Biochemist: The target is the DNA/RNA-binding protein Alba from Thermoprotei: MSMEESRITIGNKPILDYIVSIAILFNQGVKRIVIRGKGDNISKAVAVYNAIKERMGDAVKLSDVRIGSENRKGKLTSFIEIVIERIM

The starting nanobody, numbered sequentially along its chain, is: EVQLVESGGGLVQAGGSLRLFCAASGFTLSDYHVAWLRQAPGKRREWVALISRDGSTYYADSVKDRFTISRDNAKNTVSLQMNSLKPEDTAIYFCARISGSLDVLWGQGTQVTVSS

Co-folded model of the target and the binder:
């Protein structure tokens, strides 16, 4: 069976909280993590990814980026999903 | 050679306090981010508190204002002061060293049990 995927939704916590959480998930055996940011948190989701890549280098791979909008009750909210995988 | 050892766990009544210690050997602890995590039966380890290399501290909402993480560079230790303990704080508590490249080293854990 392939390894689990885990989702991190970016909110108002500090960036360090998210990158430590991601490091712990990878260490516990999660292979794929989706970093999700909506609306005002899109830029922060990218910042979390940049911080992860800066620190982990070749030990992490960017495998996909998804962008779009959700329509809830006639209100469009933009999102990004950044998919990363542990290489080693 | 290189290891982390947690101590200070035990049984305590709700409302009480405990202080956990994380001692490092084989490396200088202040060169790393250090976190306390906990694992209750049947649950994944959850992040509790973090002290960064620069000394900044961060806490999970569930423990904010009750727990305090601190570092003693002379003793090469990190500690977690836990006040106003609740039964839901019952868990095995782990110390983790996180490098700048996000490599993680764990201790073996220390049990904290809070009776109602």
């Amino acid at each position: 069976m392939s390894m689990e995927e885990s989702r991190i939704t970016i909110g108002n916590k500090p960036i360090l909280d998210y990158i430590v959480s991601i490091a712990i998930l990878f260490n516990q055996g999660v292979k794929r993590i989706v970093i999700r940011g909506k609306g005002d948190n899109i830029s922060k989701a990218v910042a979390v990814y940049n911080a992860i890549k800066e620190r982990m280098g070749d030990a992490v791979k960017l495998s996909d980026v998804r962008i779009g909008s959700e329509n809830r009750k006639g209100k469009l909210t933009s999102f990004i999903e950044i998919v990363i995988e542990r290489i080693m | 050679e290189v290891q982390l050892v947690e101590s200070g766990g035990g049984l305590v009544q709700a409302g009480g306090s405990l202080r956990l210690f994380c001692a490092a050997s084989g490396f200088t602890l202040s060169d790393y981010h250090v976190a306390w995590l906990r694992q209750a039966p049947g649950k994944r380890r959850e992040w509790v508190a973090l002290i960064s290399r620069d000394g900044s501290t961060y806490y999970a909402d569930s423990v904010k204002d009750r727990f305090t993480i601190s570092r003693d560079n002379a003793k090469n230790t990190v500690s977690l002061q836990m006040n106003s303990l609740k039964p839901e704080d019952t868990a095995i508590y782990f110390c983790a060293r996180i490098s700048g490249s996000l490599d993680v080293l764990w201790g073996q854990g220390t049990q904290v049990t809070v009776s109602s």

Structural biologist: Every structure and binding outcome here is predicted, and none is measured.

Biochemist: What does the first step, L50A/L102I, do?

Structural biologist: Binder Leu50 in CDR2 rests against target Leu16 and Val20, and Leu102 in CDR3 against target Ala23, Arg55 and Met56. Predicted affinity falls sharply. No reliable binding pose emerges, perhaps because shortening one leucine and rebranching the other spoils their hydrophobic fit.

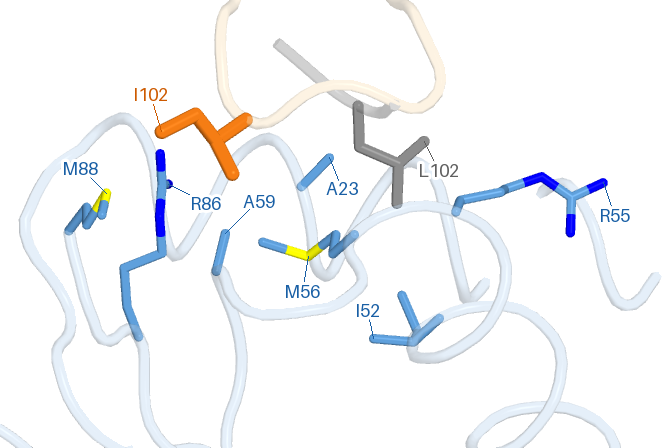
L102I is overlaid on the earlier pose near target Ala23, Arg55 and Met56, with the old side chain gray, the new orange and target residues blue. These views use one predicted model apiece and draw its polar contacts as dashes; the description keeps to bonds found in a majority of the models.

Biochemist: What about S101Q/V104N, both in CDR3?

Structural biologist: Ser101 grazes target Arg55 and Met56, while Val104 lies against target Ala23, Ile24 and Asn27. The predicted effect is strongly negative. The binder's placement becomes uncertain; polar asparagine may suit valine's largely nonpolar site poorly.

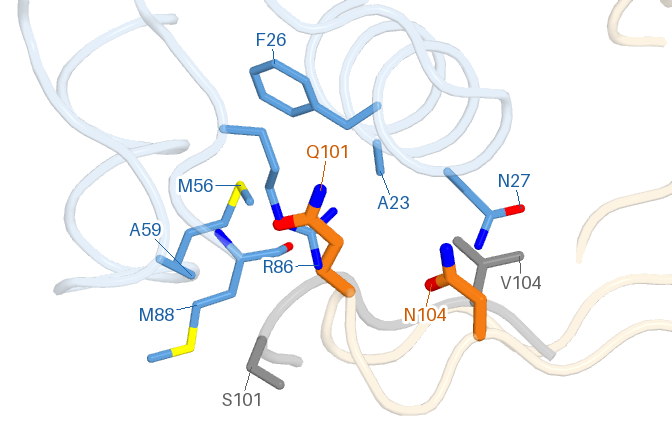
S101Q/V104N is overlaid on the earlier pose near target Ala23, Asn27 and Met56.

Biochemist: And S52L/I98V/S101K?

Structural biologist: Besides Ser101, this changes CDR2's Ser52, which brushes target Leu16, and CDR3's Ile98, which meets target Val20. The swaps are expected to reduce affinity. The new contacts are unresolved, though the lysine might repel target Arg55.

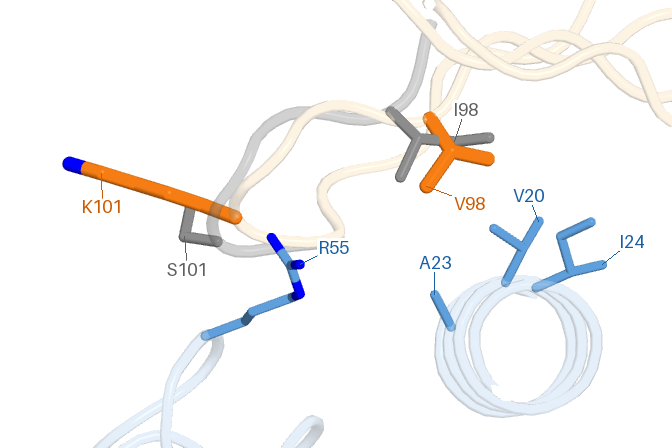
I98V/S101K appears with target Val20 and Arg55.

Biochemist: How does G100Y/L102H fare?

Structural biologist: Gly100 in CDR3 skims target Arg55, which binder Leu102 also contacts. The modelled interface deteriorates badly. No dependable pose remains, possibly because histidine is too polar to replace leucine beside target Met56.

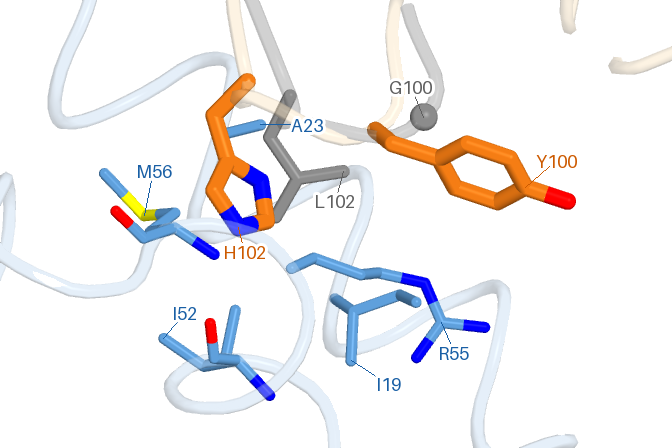
G100Y/L102H is overlaid on the earlier pose near target Arg55 and Met56.

Biochemist: What happens with L50V/Y58S/S101L?

Structural biologist: Tyr58 in CDR2 covers target Pro14 and shares target Leu16 with binder Leu50; Ser101 makes only glancing contact. Predicted affinity falls. The pose is doubtful, and the two smaller CDR2 side chains may leave that patch uncovered.

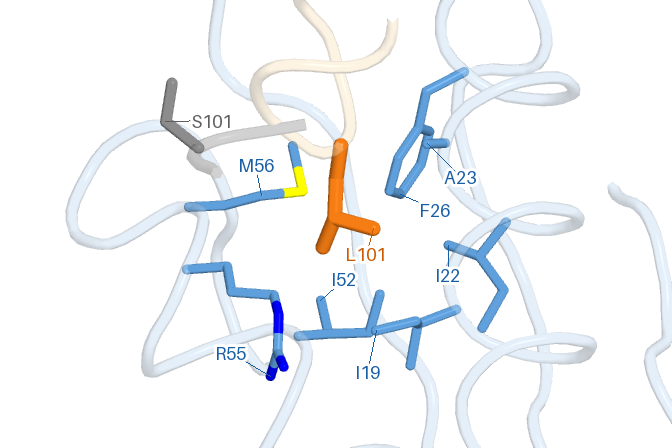
S101L is overlaid on the earlier pose near target Arg55 and Met56.

Biochemist: And L50Y/G100Q/V104N?

Structural biologist: Binder Leu50 and Val104 lie along the target's helical face, with Gly100 just reaching target Arg55. A large loss of affinity is expected. No clear pose forms. Both variants carrying V104N do badly, but neither isolates it.

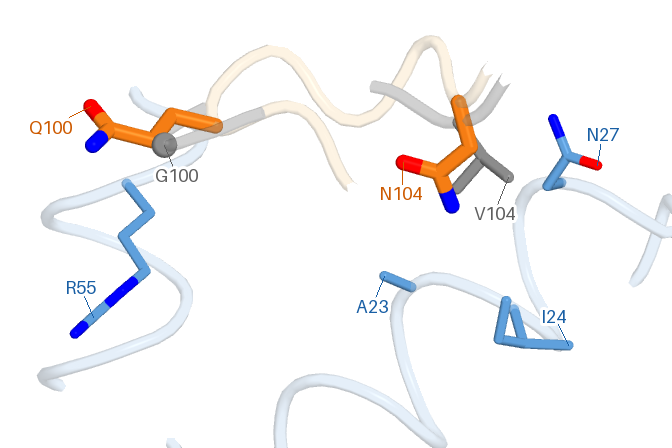
G100Q/V104N is overlaid on the earlier pose near target Ile24, Asn27 and Arg55.

Biochemist: What does L102Y/V104H give?

Structural biologist: The original leucine and valine both touch target Ala23. The predicted effect is heavily negative. The binder finds no convincing position, suggesting that two rings may crowd this stretch of helix.

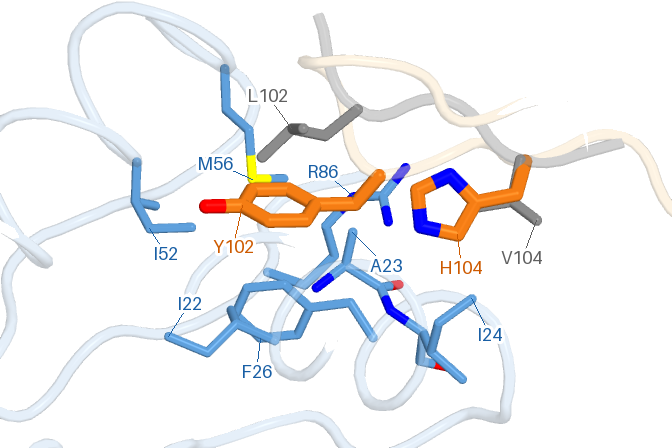
L102Y/V104H is overlaid on the earlier pose near target Ala23, Ile24 and Met56.

Biochemist: How about Y58R/G100S?

Structural biologist: Tyr58 lies against target Pro14 and Leu16, and Gly100 grazes target Arg55. Predicted affinity rises, making this the reference, the design that further swaps build on. Arg58 keeps target Pro14 and trades target Leu16 for a salt bridge to target Asp17. That charge pairing probably helps, since Ser100 still only brushes the target.

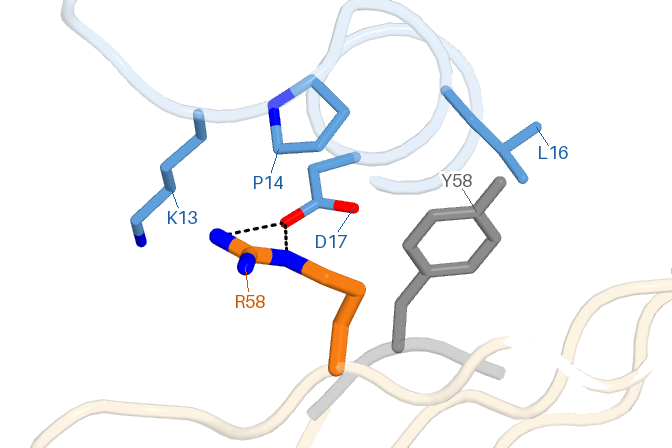
Y58R appears with target Pro14, Leu16 and Asp17.

Biochemist: What about S101A/V104Y?

Structural biologist: In this reference, Ser101 skims target Arg55 and Met56, and Val104 meets target Ala23 and Asn27. The modelled interface deteriorates severely. The pose is unreliable; tyrosine may be too large for valine's place.

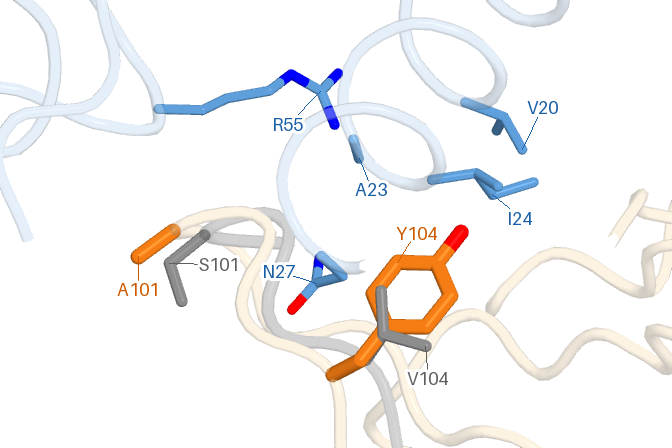
S101A/V104Y appears with target Ala23, Asn27 and Arg55.

Biochemist: And H33R/I98Y/S100T?

Structural biologist: His33 in CDR1 contacts target Leu16, Ile98 contacts target Val20, and Ser100 brushes target Arg55. Predicted affinity falls steeply. No trustworthy pose appears, perhaps because charge and bulk disturb the nonpolar patch.

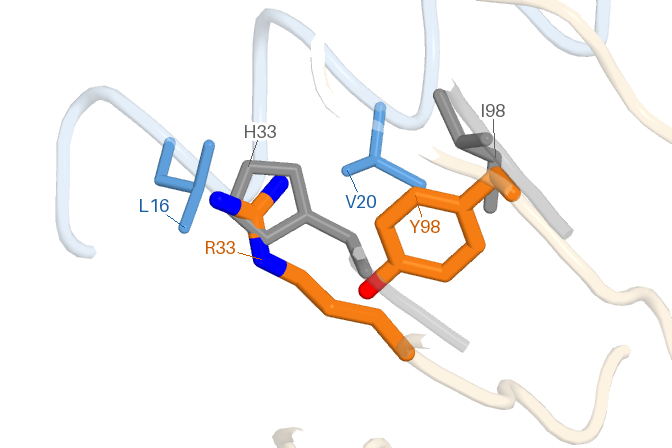
H33R/I98Y appears with target Leu16 and Val20.

Biochemist: What comes of H33Y/L102A?

Structural biologist: His33 touches target Leu16, while Leu102 nestles among target Ile19, Ala23, Arg55 and Met56. This is expected to reduce affinity greatly. Placement is uncertain, and alanine probably cannot fill leucine's space, though the tyrosine may contribute.

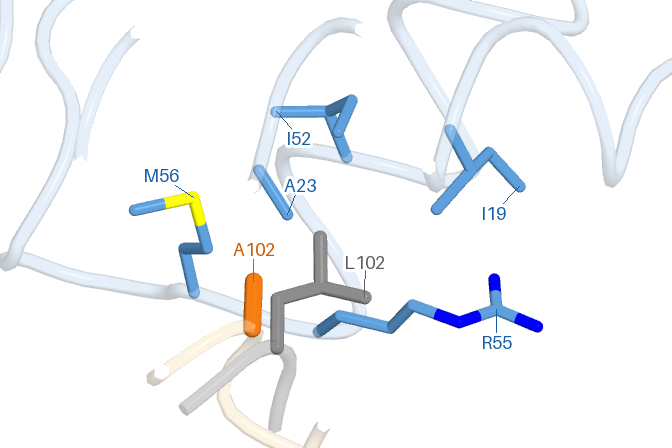
L102A appears with target Ile19, Ala23, Arg55 and Met56.

Biochemist: How does R58H/S100L do?

Structural biologist: Arg58 touches target Pro14 and pairs with target Asp17; Ser100 grazes target Arg55. The predicted effect is positive, and this becomes the reference. His58 hydrogen-bonds to target Asp17 and contacts target Pro14 and Leu16, plausibly combining ring packing with a polar partner for the acid. Leu100 remains peripheral, while framework Trp47 gains contact with target Ser21.

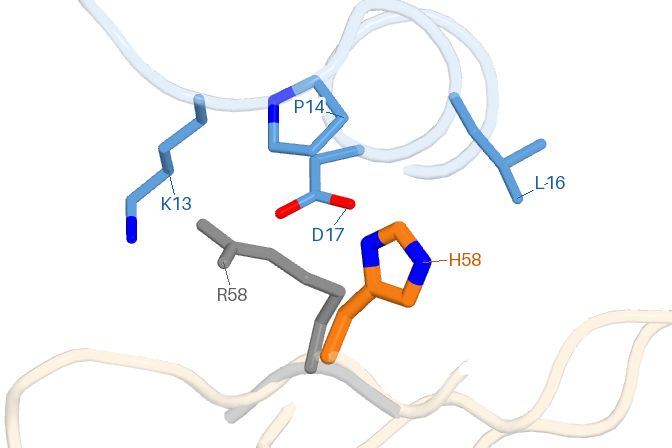
R58H appears with target Pro14, Leu16 and Asp17.

Biochemist: And H58N/Y59K?

Structural biologist: His58 holds those same contacts, and its neighbour Tyr59 just reaches target Lys13. Predicted affinity falls a long way. Asn58 loses target Leu16 and the hydrogen bond, and Lys59 has no lasting contact. Framework Trp47 lets go of target Ser21, and Trp106 loses packing against target Asn27. Asparagine may lack the ring's reach.

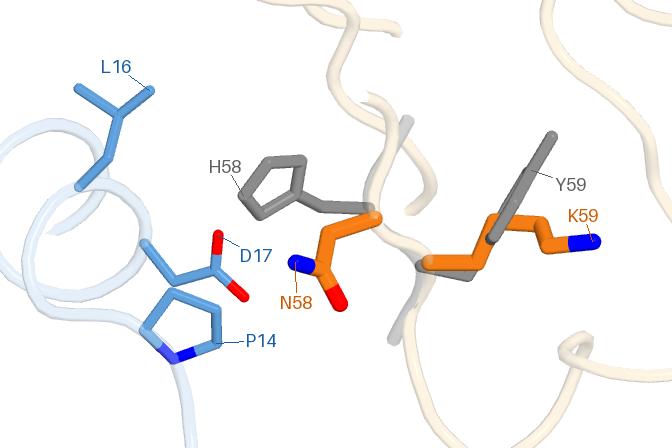
H58N/Y59K appears with target Pro14, Leu16 and Asp17.

Biochemist: What does L50R/H58R do?

Structural biologist: Both old residues touch target Leu16, with Leu50 also against target Val20. The modelled interface deteriorates markedly. Both arginines form salt bridges to target Asp17, but neither retains target Leu16, and binder Trp47 loses target Ser21. Charge pairing apparently cannot repay that much lost packing.

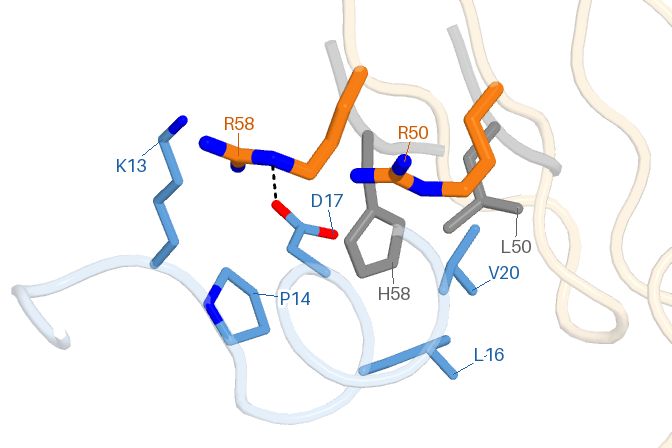
L50R/H58R appears with target Leu16, Asp17 and Val20.

Biochemist: What about I98Y/L100E?

Structural biologist: Ile98 sits against target Val20, and Leu100 skims target Arg55. The predicted effect is very negative. No credible pose results, despite an acid that could pair with that arginine. As before, tyrosine may be too bulky at 98.

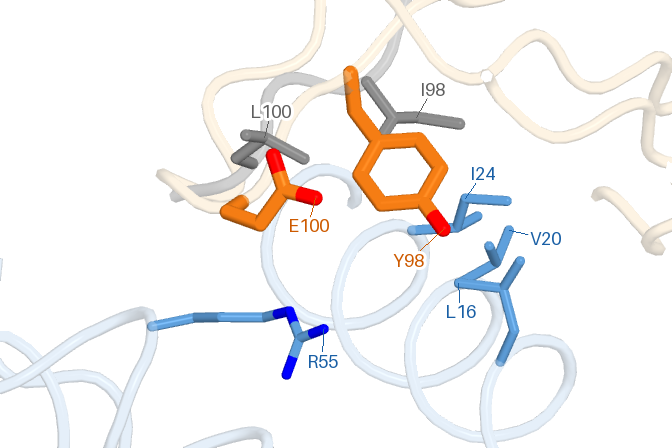
I98Y/L100E appears with target Val20 and Arg55.

Biochemist: And H33D/S101G/D103N?

Structural biologist: His33 contacts target Leu16, Ser101 brushes target Arg55 and Met56, and CDR3's Asp103 has no consistent partner. The swaps are expected to enhance affinity, and all enter the reference. Asn103 hydrogen-bonds to target Arg86, Asp33 grazes target Leu16 and Arg55, and Gly101 keeps serine's light contacts.

The framework contacts shift too. Arg45 gains a backbone hydrogen bond to target Gln28, and Trp47 picks up target Val20 and Ile24. Binder Val104 and Trp106 leave that isoleucine, and Trp106 loses its hydrogen bond to target Asn27. Glycine may let CDR3 resettle, but no single swap can be credited.

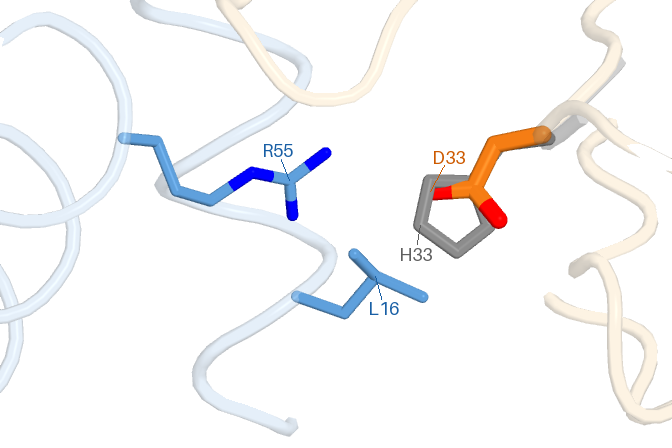
H33D appears with target Leu16 and Arg55.

Biochemist: How does S99D/L100S fare?

Structural biologist: Ser99 and Leu100 in CDR3 both make backbone hydrogen bonds to target Arg55. Predicted affinity is essentially unchanged, so the reference stays. Both bonds persist, which probably explains why these side chains can be exchanged.

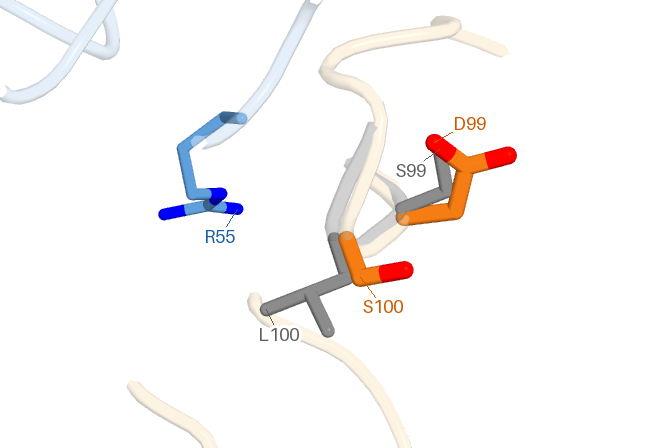
S99D/L100S appears with target Arg55.

Biochemist: And H58R/L100G?

Structural biologist: His58 spans target Pro14, Leu16 and Asp17, while Leu100 has that backbone bond. Predicted affinity falls sharply. Arg58 regains its salt bridge but loses target Leu16, and Gly100 merely brushes target Arg55. Binder Arg45 loses its bond, and target Ile24 passes from binder Trp47 back to Val104 and Trp106. Arginine was acceptable earlier, so a loop loosened by adjacent glycines may share the blame.

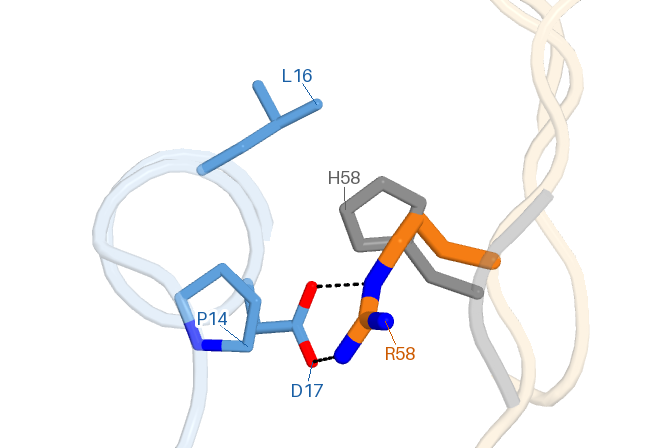
H58R appears with target Pro14, Leu16 and Asp17.

Biochemist: What happens with L50F/L100I/L102V?

Structural biologist: Leu50 covers target Leu16 and Val20, Leu100 bonds to target Arg55, and Leu102 fills its site while making a backbone hydrogen bond to target Asn27. The modelled interface deteriorates drastically. No secure pose remains although all three stay hydrophobic, suggesting that shape matters too.

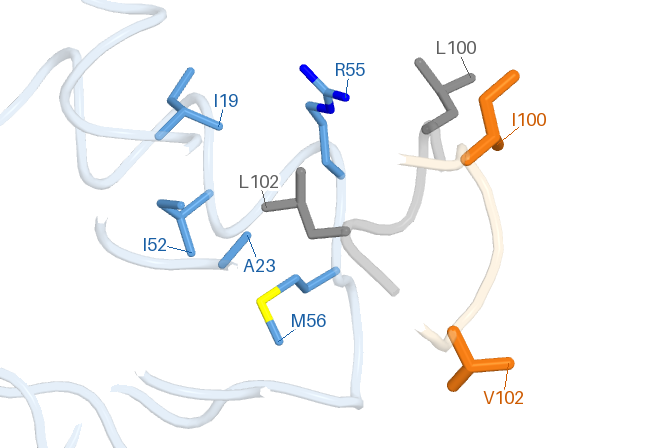
L100I/L102V is overlaid on the earlier pose near target Ile19, Ala23, Arg55 and Met56.

Biochemist: Which design is best overall?

Structural biologist: The one carrying H33D/Y58H/G100L/S101G/D103N, with a confidently modelled interface and predicted affinity far above the start: EVQLVESGGGLVQAGGSLRLFCAASGFTLSDYDVAWLRQAPGKRREWVALISRDGSTHYADSVKDRFTISRDNAKNTVSLQMNSLKPEDTAIYFCARISLGLNVLWGQGTQVTVSS

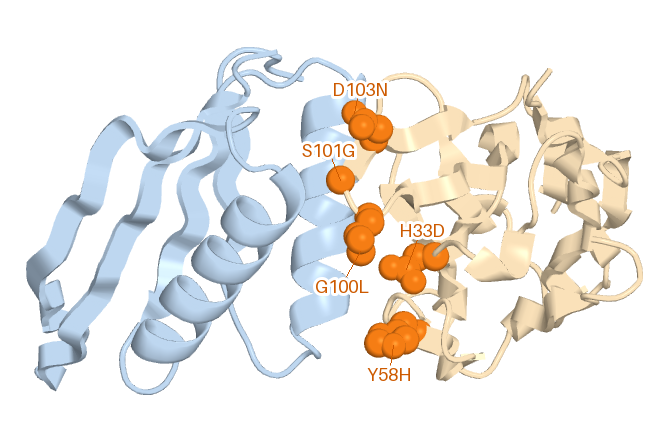
The whole complex shows the target in pale blue, the binder in pale orange and the changed side chains as orange spheres.

Biochemist: So what does this target want from a binder?

Structural biologist: The predictions favor closely fitting aliphatic side chains against its helices: binder Leu50 and Ile98 at target Val20, Leu102 among target Ile19, Ala23 and Met56, and Val104 beside target Ala23. Framework Leu37, Trp47 and Trp106 extend that surface.

Around it, they favor histidine at binder position 58, which both packs and bonds to target Asp17, and CDR3 backbone bonds to target Arg55 and Asn27. Binder Asp33, Gly101 and Asn103 are favored as a set, while positions 99 and 100 allow some variety.

They argue against shrinking, enlarging or polarizing the aliphatic core, or giving up its packing for salt bridges. Since every step combines swaps, each preference at a single position remains an inference.